# Side-chain recognition between a minibinder and an MPN domain protein

The target, an MPN domain-containing protein from Actinomycetota: MTSDLTRALQVSASVMNQIGKHAILCYPEEACGLLVGSGATNTVLEFHPTENTAKSARVYTINAREHLIIEREAENAGLEVIGVIHSHTHTEAYPSSTDVAQAPDPTWQYMIVTLKRGVPEPRNFRIINEVITETLIQVS

The starting binder, a helical design of 63 residues: MRSRFTPEEKRVFRRLVMAAVPEHAARYRKAFEESEKGDEEAFETLHRAISLFGRFLEWVEAN

This is the structural model for those sequences.
């Protein structure tokens, strides 16, 4: 094992399509939502869109109540929240300084979908002690 | 001949409105009205939303 931080995130085409559709339908607002699946296999099994109720351009607008509800539903299904997605409407899919500051859980996947080129383009990151590491998304 | 949008863009617009949650659908309808009255910011924003969704629909049909 050369690095645990570069382990690929497994996501089905169906889930990726749901994420891309959500990002488009939220435009011109930034989209956000939670990734539910298995940390053990680094696999996203469900995408849970959340409404962006804040006027901020960043994912940290997901309120604690929505997070709690989704987390409880995941646990009831034998799953867990393993990450978060937000969109960038006009900039590259890369964590901003605000994204890094708002990333409290080093175990999470941080997926960002950019709409800059007129189609959803996802990238995935780990953020640990403010260090950003990009990981591969393997779509099946 | 008075519309800012092509017939195809209007078709995609209608599908966008049907796909969106009610709050977003209302925002898209308002932007359409403002665009037709000459609001350039509303037009630019909605036109991009229509383009994004139109490309998504084409991609789904191709795959």

The site centred on target residues I24, L25 and C26, at the end of a helix, and Y27, P28 and E29 in the following loop. Two other target loops, around T89 and L115, bordered it. The binder laid its third helix across this surface, with further contacts from its first two helices.

All structures and binding changes described here were computed, not measured. Each variant was compared with the reference, the best design up to that point.

## Y28K+R48Q+W59T

With Y28K+R48Q+W59T in place, predicted binding fell. In the reference, binder Y28 hydrogen-bonded to the backbone of target L25 and Y27, and binder W59 rested against target N17. Binder R48 lay against target Y27 and hydrogen-bonded to target H90 and the backbone of T89 and L115. The variant could not be placed reliably on the target, and the loss could not be assigned to any one substitution.

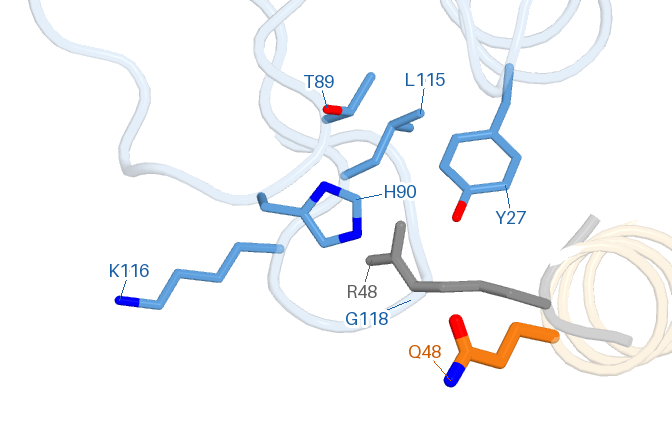
R48Q laid onto the reference pose near target Y27, T89, H90 and L115, with the old side chain in gray, the new in orange and target residues in blue. In every panel, a dashed line is a polar contact in that particular model; the text counts only contacts that most of the models share.

## R55I

Introducing R55I into the binder decreased its predicted affinity. R55, on the third helix, had hydrogen-bonded to the backbone of target R117. An isoleucine side chain cannot make that bond, which may explain the loss, although the variant's binding geometry was uncertain.

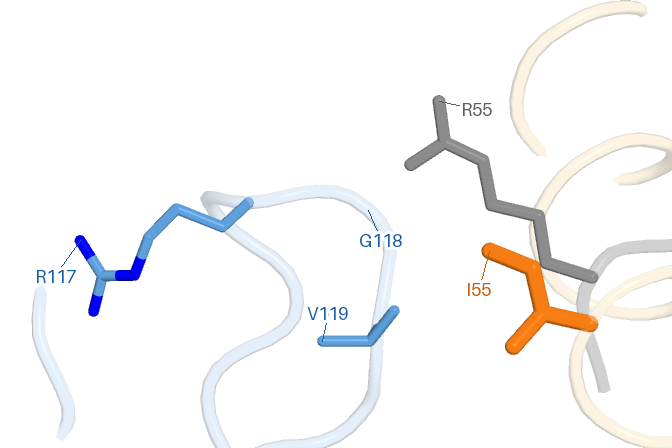
R55I beside target R117, G118 and V119.

## R48P

The computed consequence of R48P for complex formation was a loss. No dependable arrangement of the two chains emerged. Proline lacks the hydrogen-bond donors with which arginine reached target T89, H90 and L115, and it may also have distorted the third helix.

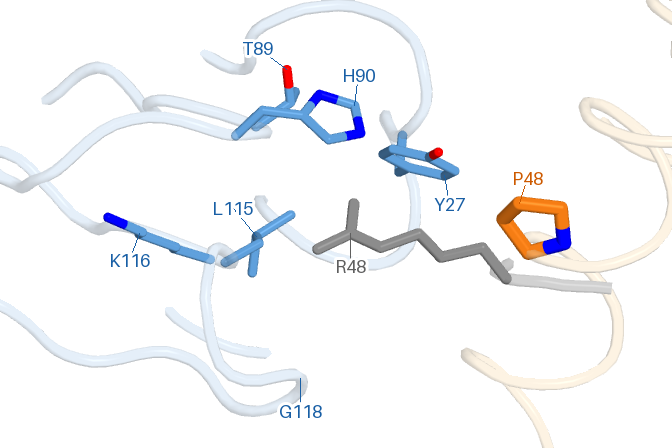
R48P laid onto the reference pose near target Y27, T89, H90 and L115.

## F56R

With F56R in place, modelled binding weakened. The phenylalanine ring, on the third helix, had covered target K21 and I24. Arginine probably suited this patch poorly, trading nonpolar surface for a positive charge near a lysine, but the model gave no firm placement.

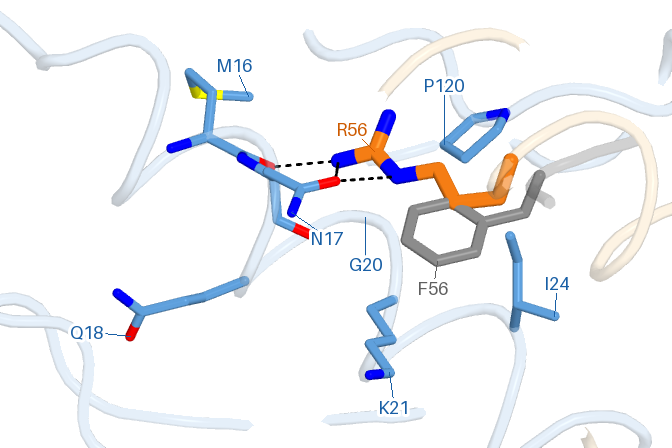
F56R among target N17, K21, I24 and P120.

## T45N

Introducing T45N lowered the binder's expected affinity. T45, on the third helix, had sat against target P28. Asparagine is more polar and lacks threonine's methyl group, so it may have been a poorer partner for the proline ring. Its own contacts remained unresolved.

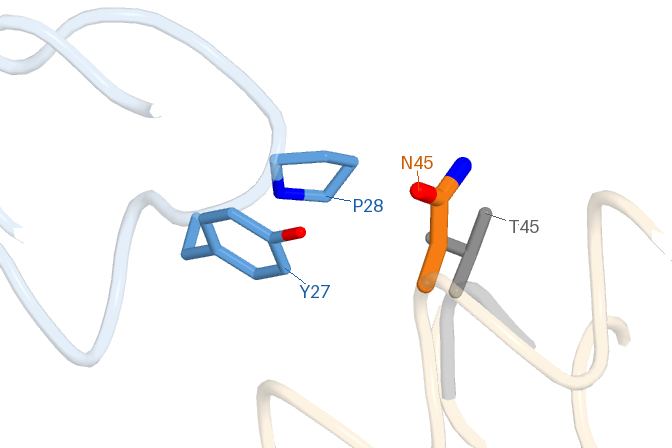
T45N next to target Y27 and P28.

## R48E

For R48E, the predicted effect on complex formation was a loss, and the variant had no well-defined binding mode. Glutamate's carboxylate cannot donate hydrogen bonds to backbone carbonyls such as those of target T89 and L115. Since glutamate is comfortable in helices, this result and R48P together suggested that the arginine side chain itself mattered.

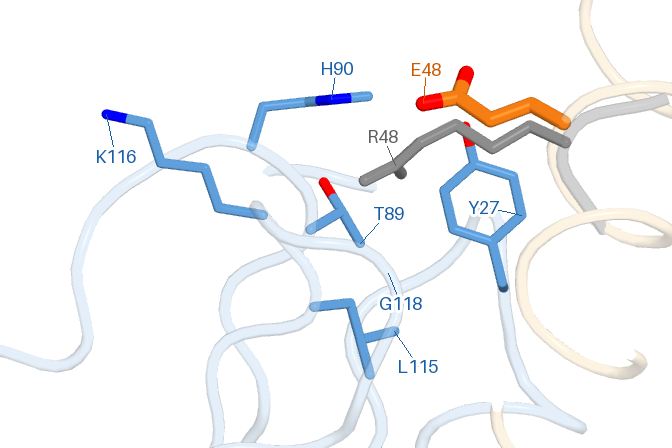
R48E with target Y27, T89, H90 and L115.

## F56I

With F56I in place, computed binding declined. The variant's position on the target was uncertain. Isoleucine kept the site nonpolar, so hydrophobicity alone seemed insufficient: like arginine, it lacked the aromatic ring that had spanned target K21 and I24.

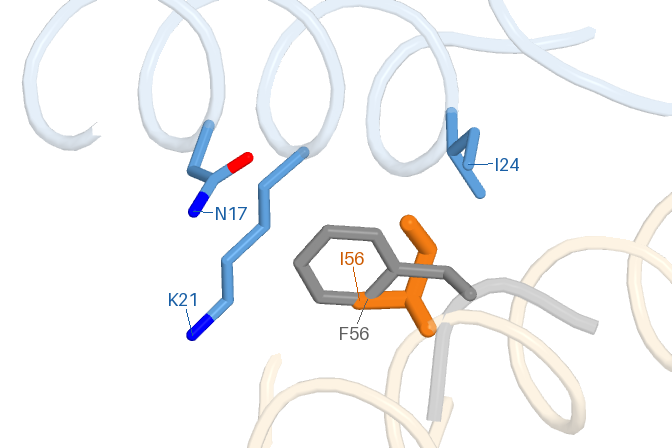
F56I near target N17, K21 and I24.

## A19W

Introducing A19W into the first helix reduced predicted affinity. The alanine methyl group had touched target L25. An indole may have been too bulky for so close an approach, though there was no trustworthy model of the complex in which to check this.

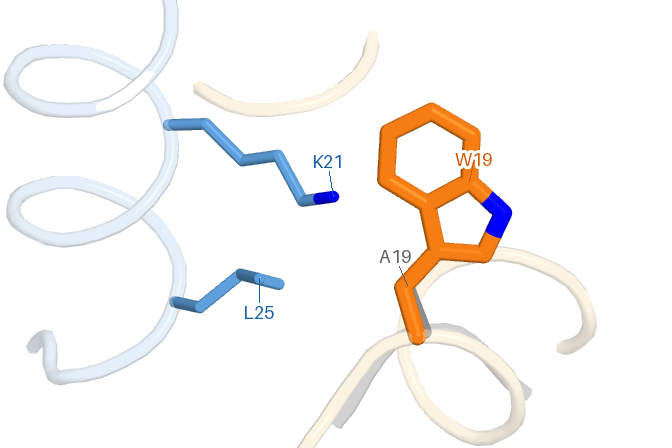
A19W beside target K21 and L25.

## F56Y

The modelled consequence of F56Y for complex formation was a gain. Tyrosine lay against target K21 and I24 as phenylalanine had, preserving the ring that arginine and isoleucine lacked. Its hydroxyl may have suited the polar surroundings, but the unchanged contacts did not explain the gain. This variant became the reference.

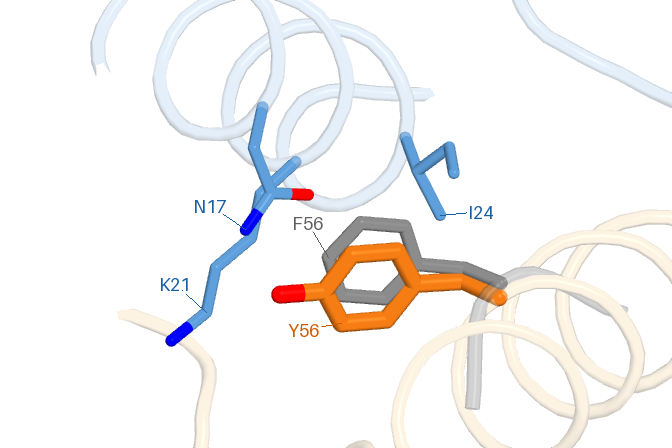
F56Y with target N17, K21 and I24.

## W59R

With W59R in place, predicted binding rose. Near the end of the third helix, tryptophan had leaned on target N17, whereas arginine met target V119. Its long, flexible chain may have reached that loop more easily, offering methylene groups to the valine. W59R was carried forward with F56Y.

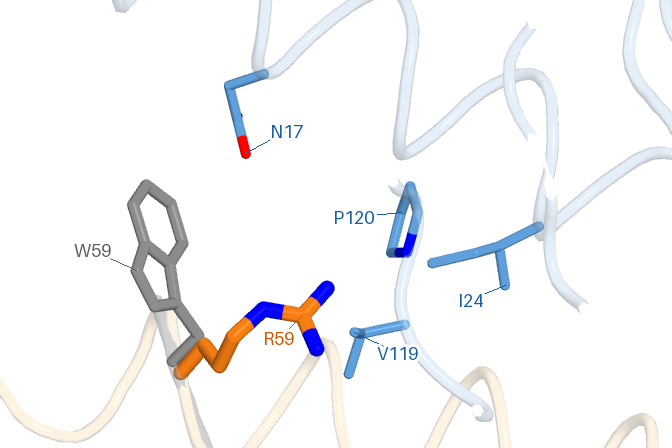
W59R among target N17, I24, V119 and P120.

## A49Y

Introducing A49Y sharply decreased the binder's computed affinity. A49, on the third helix, had sat directly against target Y27, and the variant found no convincing fit. A large ring in place of a methyl group probably held the two surfaces apart.

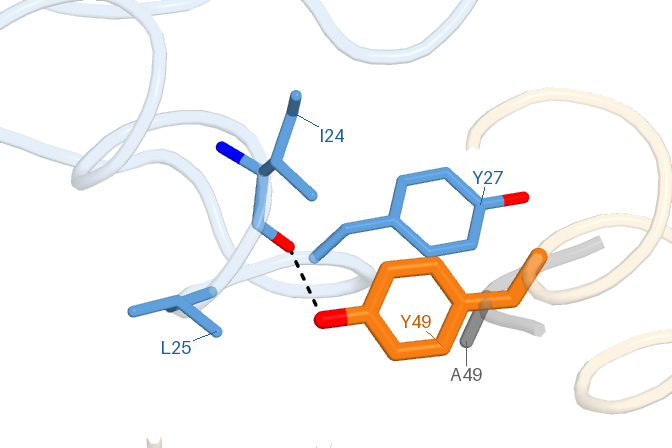
A49Y near target I24, L25 and Y27.

## P7E

For complex formation, P7E brought a predicted gain. Neither residue at this first-helix position made a lasting contact with the target, so the interface offered no explanation. An effect on helix stability or overall charge was possible. The substitution joined the reference.

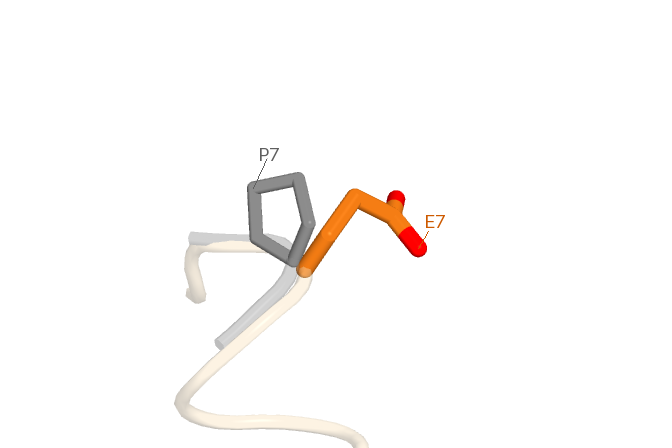
P7E in the binder, with no target residue close enough to be drawn.

## M1Q+M18K+R27Y

With M1Q+M18K+R27Y in place, modelled binding strengthened. On the second helix, binder R27 had formed a salt bridge with target E29; the new tyrosine lay against target P28 instead. Aromatic rings often pair well with proline, which may have compensated for the lost ion pair. Binder positions 1, at the terminus, and 18, in the first helix, had no persistent target contact before or after. All three substitutions were kept, their separate contributions unknown.

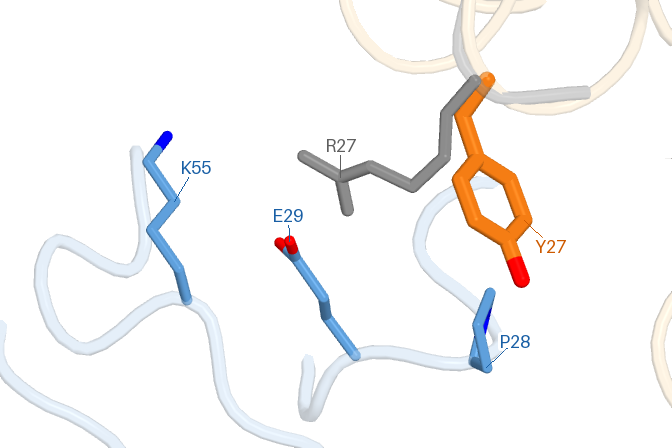
R27Y beside target P28, E29 and K55.

## A49Y in the updated reference

Introducing A49Y into this newer background greatly decreased predicted affinity. The alanine had still rested on target Y27, and the variant again could not be positioned with confidence. The repeat supported the inference that this position had little spare room.

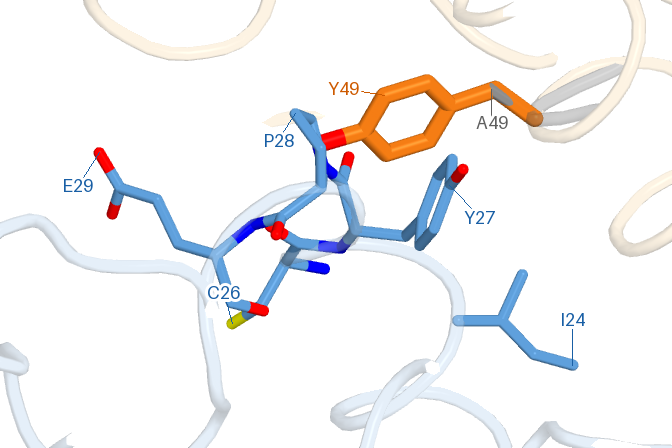
A49Y laid onto the reference pose near target I24, C26, Y27 and P28.

## L52F

The computed consequence of L52F for complex formation was a large loss. At this third-helix position, phenylalanine touched the same target residues as leucine: I24, Y27, L115 and G118. Elsewhere, however, binder R48 lost its hydrogen bonds to the backbone of target T89 and L115, and binder Y56 lost one that it made to target N17 in the reference. The larger ring seemed to fit only by displacing its neighbours.

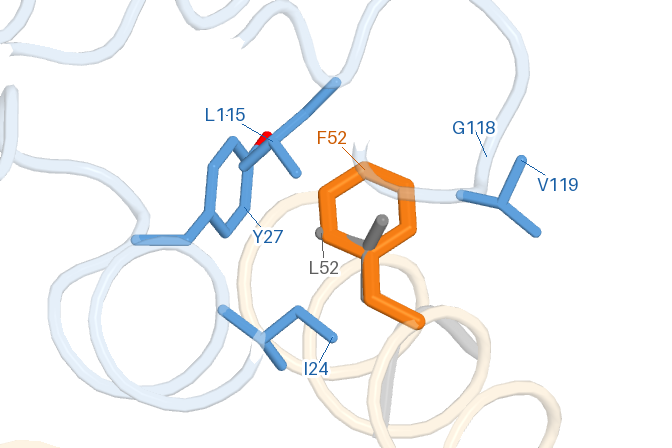
L52F among target I24, Y27, L115 and G118.

## F53A

With F53A in place, predicted binding fell steeply. F53, on the third helix, had covered target I24 and L25, whereas alanine only grazed I24. Binder Y56 gained a hydrogen bond to the backbone of target N17 and a contact with target G20, but binder R55 lost its hold on target R117 and G118, and binder R59 left target V119. Removing the ring probably left a hydrophobic gap and let the helix shift away from that loop.

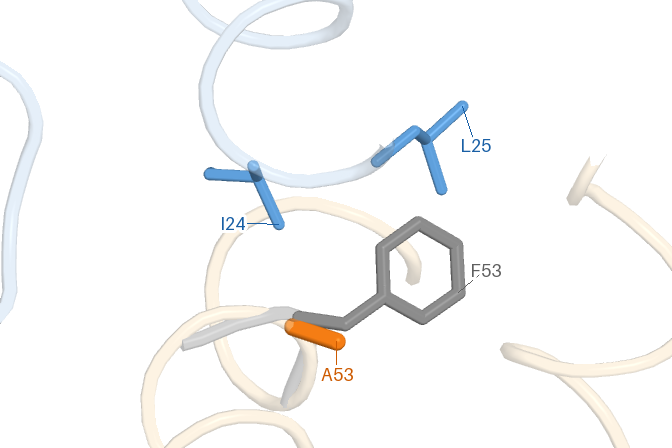
F53A next to target I24 and L25.

## The best design and what the target favors

The best design carried M1Q+P7E+M18K+R27Y+F56Y+W59R. Its interface was modelled with confidence, and its predicted binding was far better than that of the start.

Its sequence: QRSRFTEEEKRVFRRLVKAAVPEHAAYYRKAFEESEKGDEEAFETLHRAISLFGRYLERVEAN

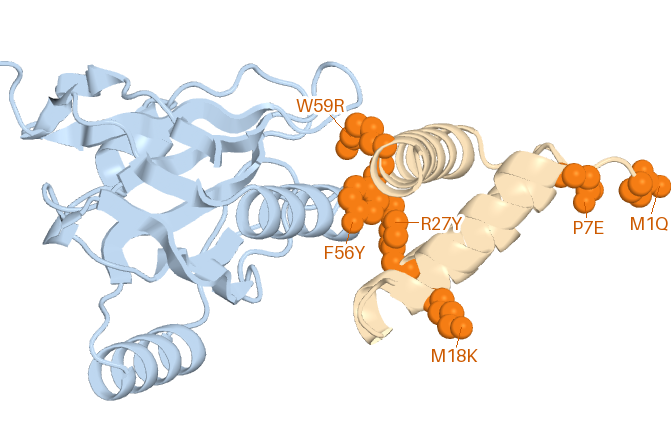
The whole final complex, with the target in pale blue, the binder in pale orange and side chains that differ from the start as orange spheres.

The predictions favored a closely fitted nonpolar core over target I24, L25 and Y27: small residues at binder positions 19 and 49, leucine at 52 and a large ring at 53. Beside it, binder position 56 preferred an aromatic side chain against target K21 and I24, with tyrosine the best of those tried. Threonine at binder position 45 suited target P28 better than asparagine did.

Around the core, they favored hydrogen-bond donors directed at the target's backbone, notably binder R48 and R55. Binder H24 and Y28 made similar bonds but were not tested alone. At the edge, arginine was preferred to tryptophan at binder position 59, while tyrosine at 27 was supported only as part of a combination.

The changes to avoid, by these predictions, were added bulk at binder positions 19, 49 and 52, removal of the ring at 53 or 56, and loss of the arginine hydrogen bonds at 48 or 55.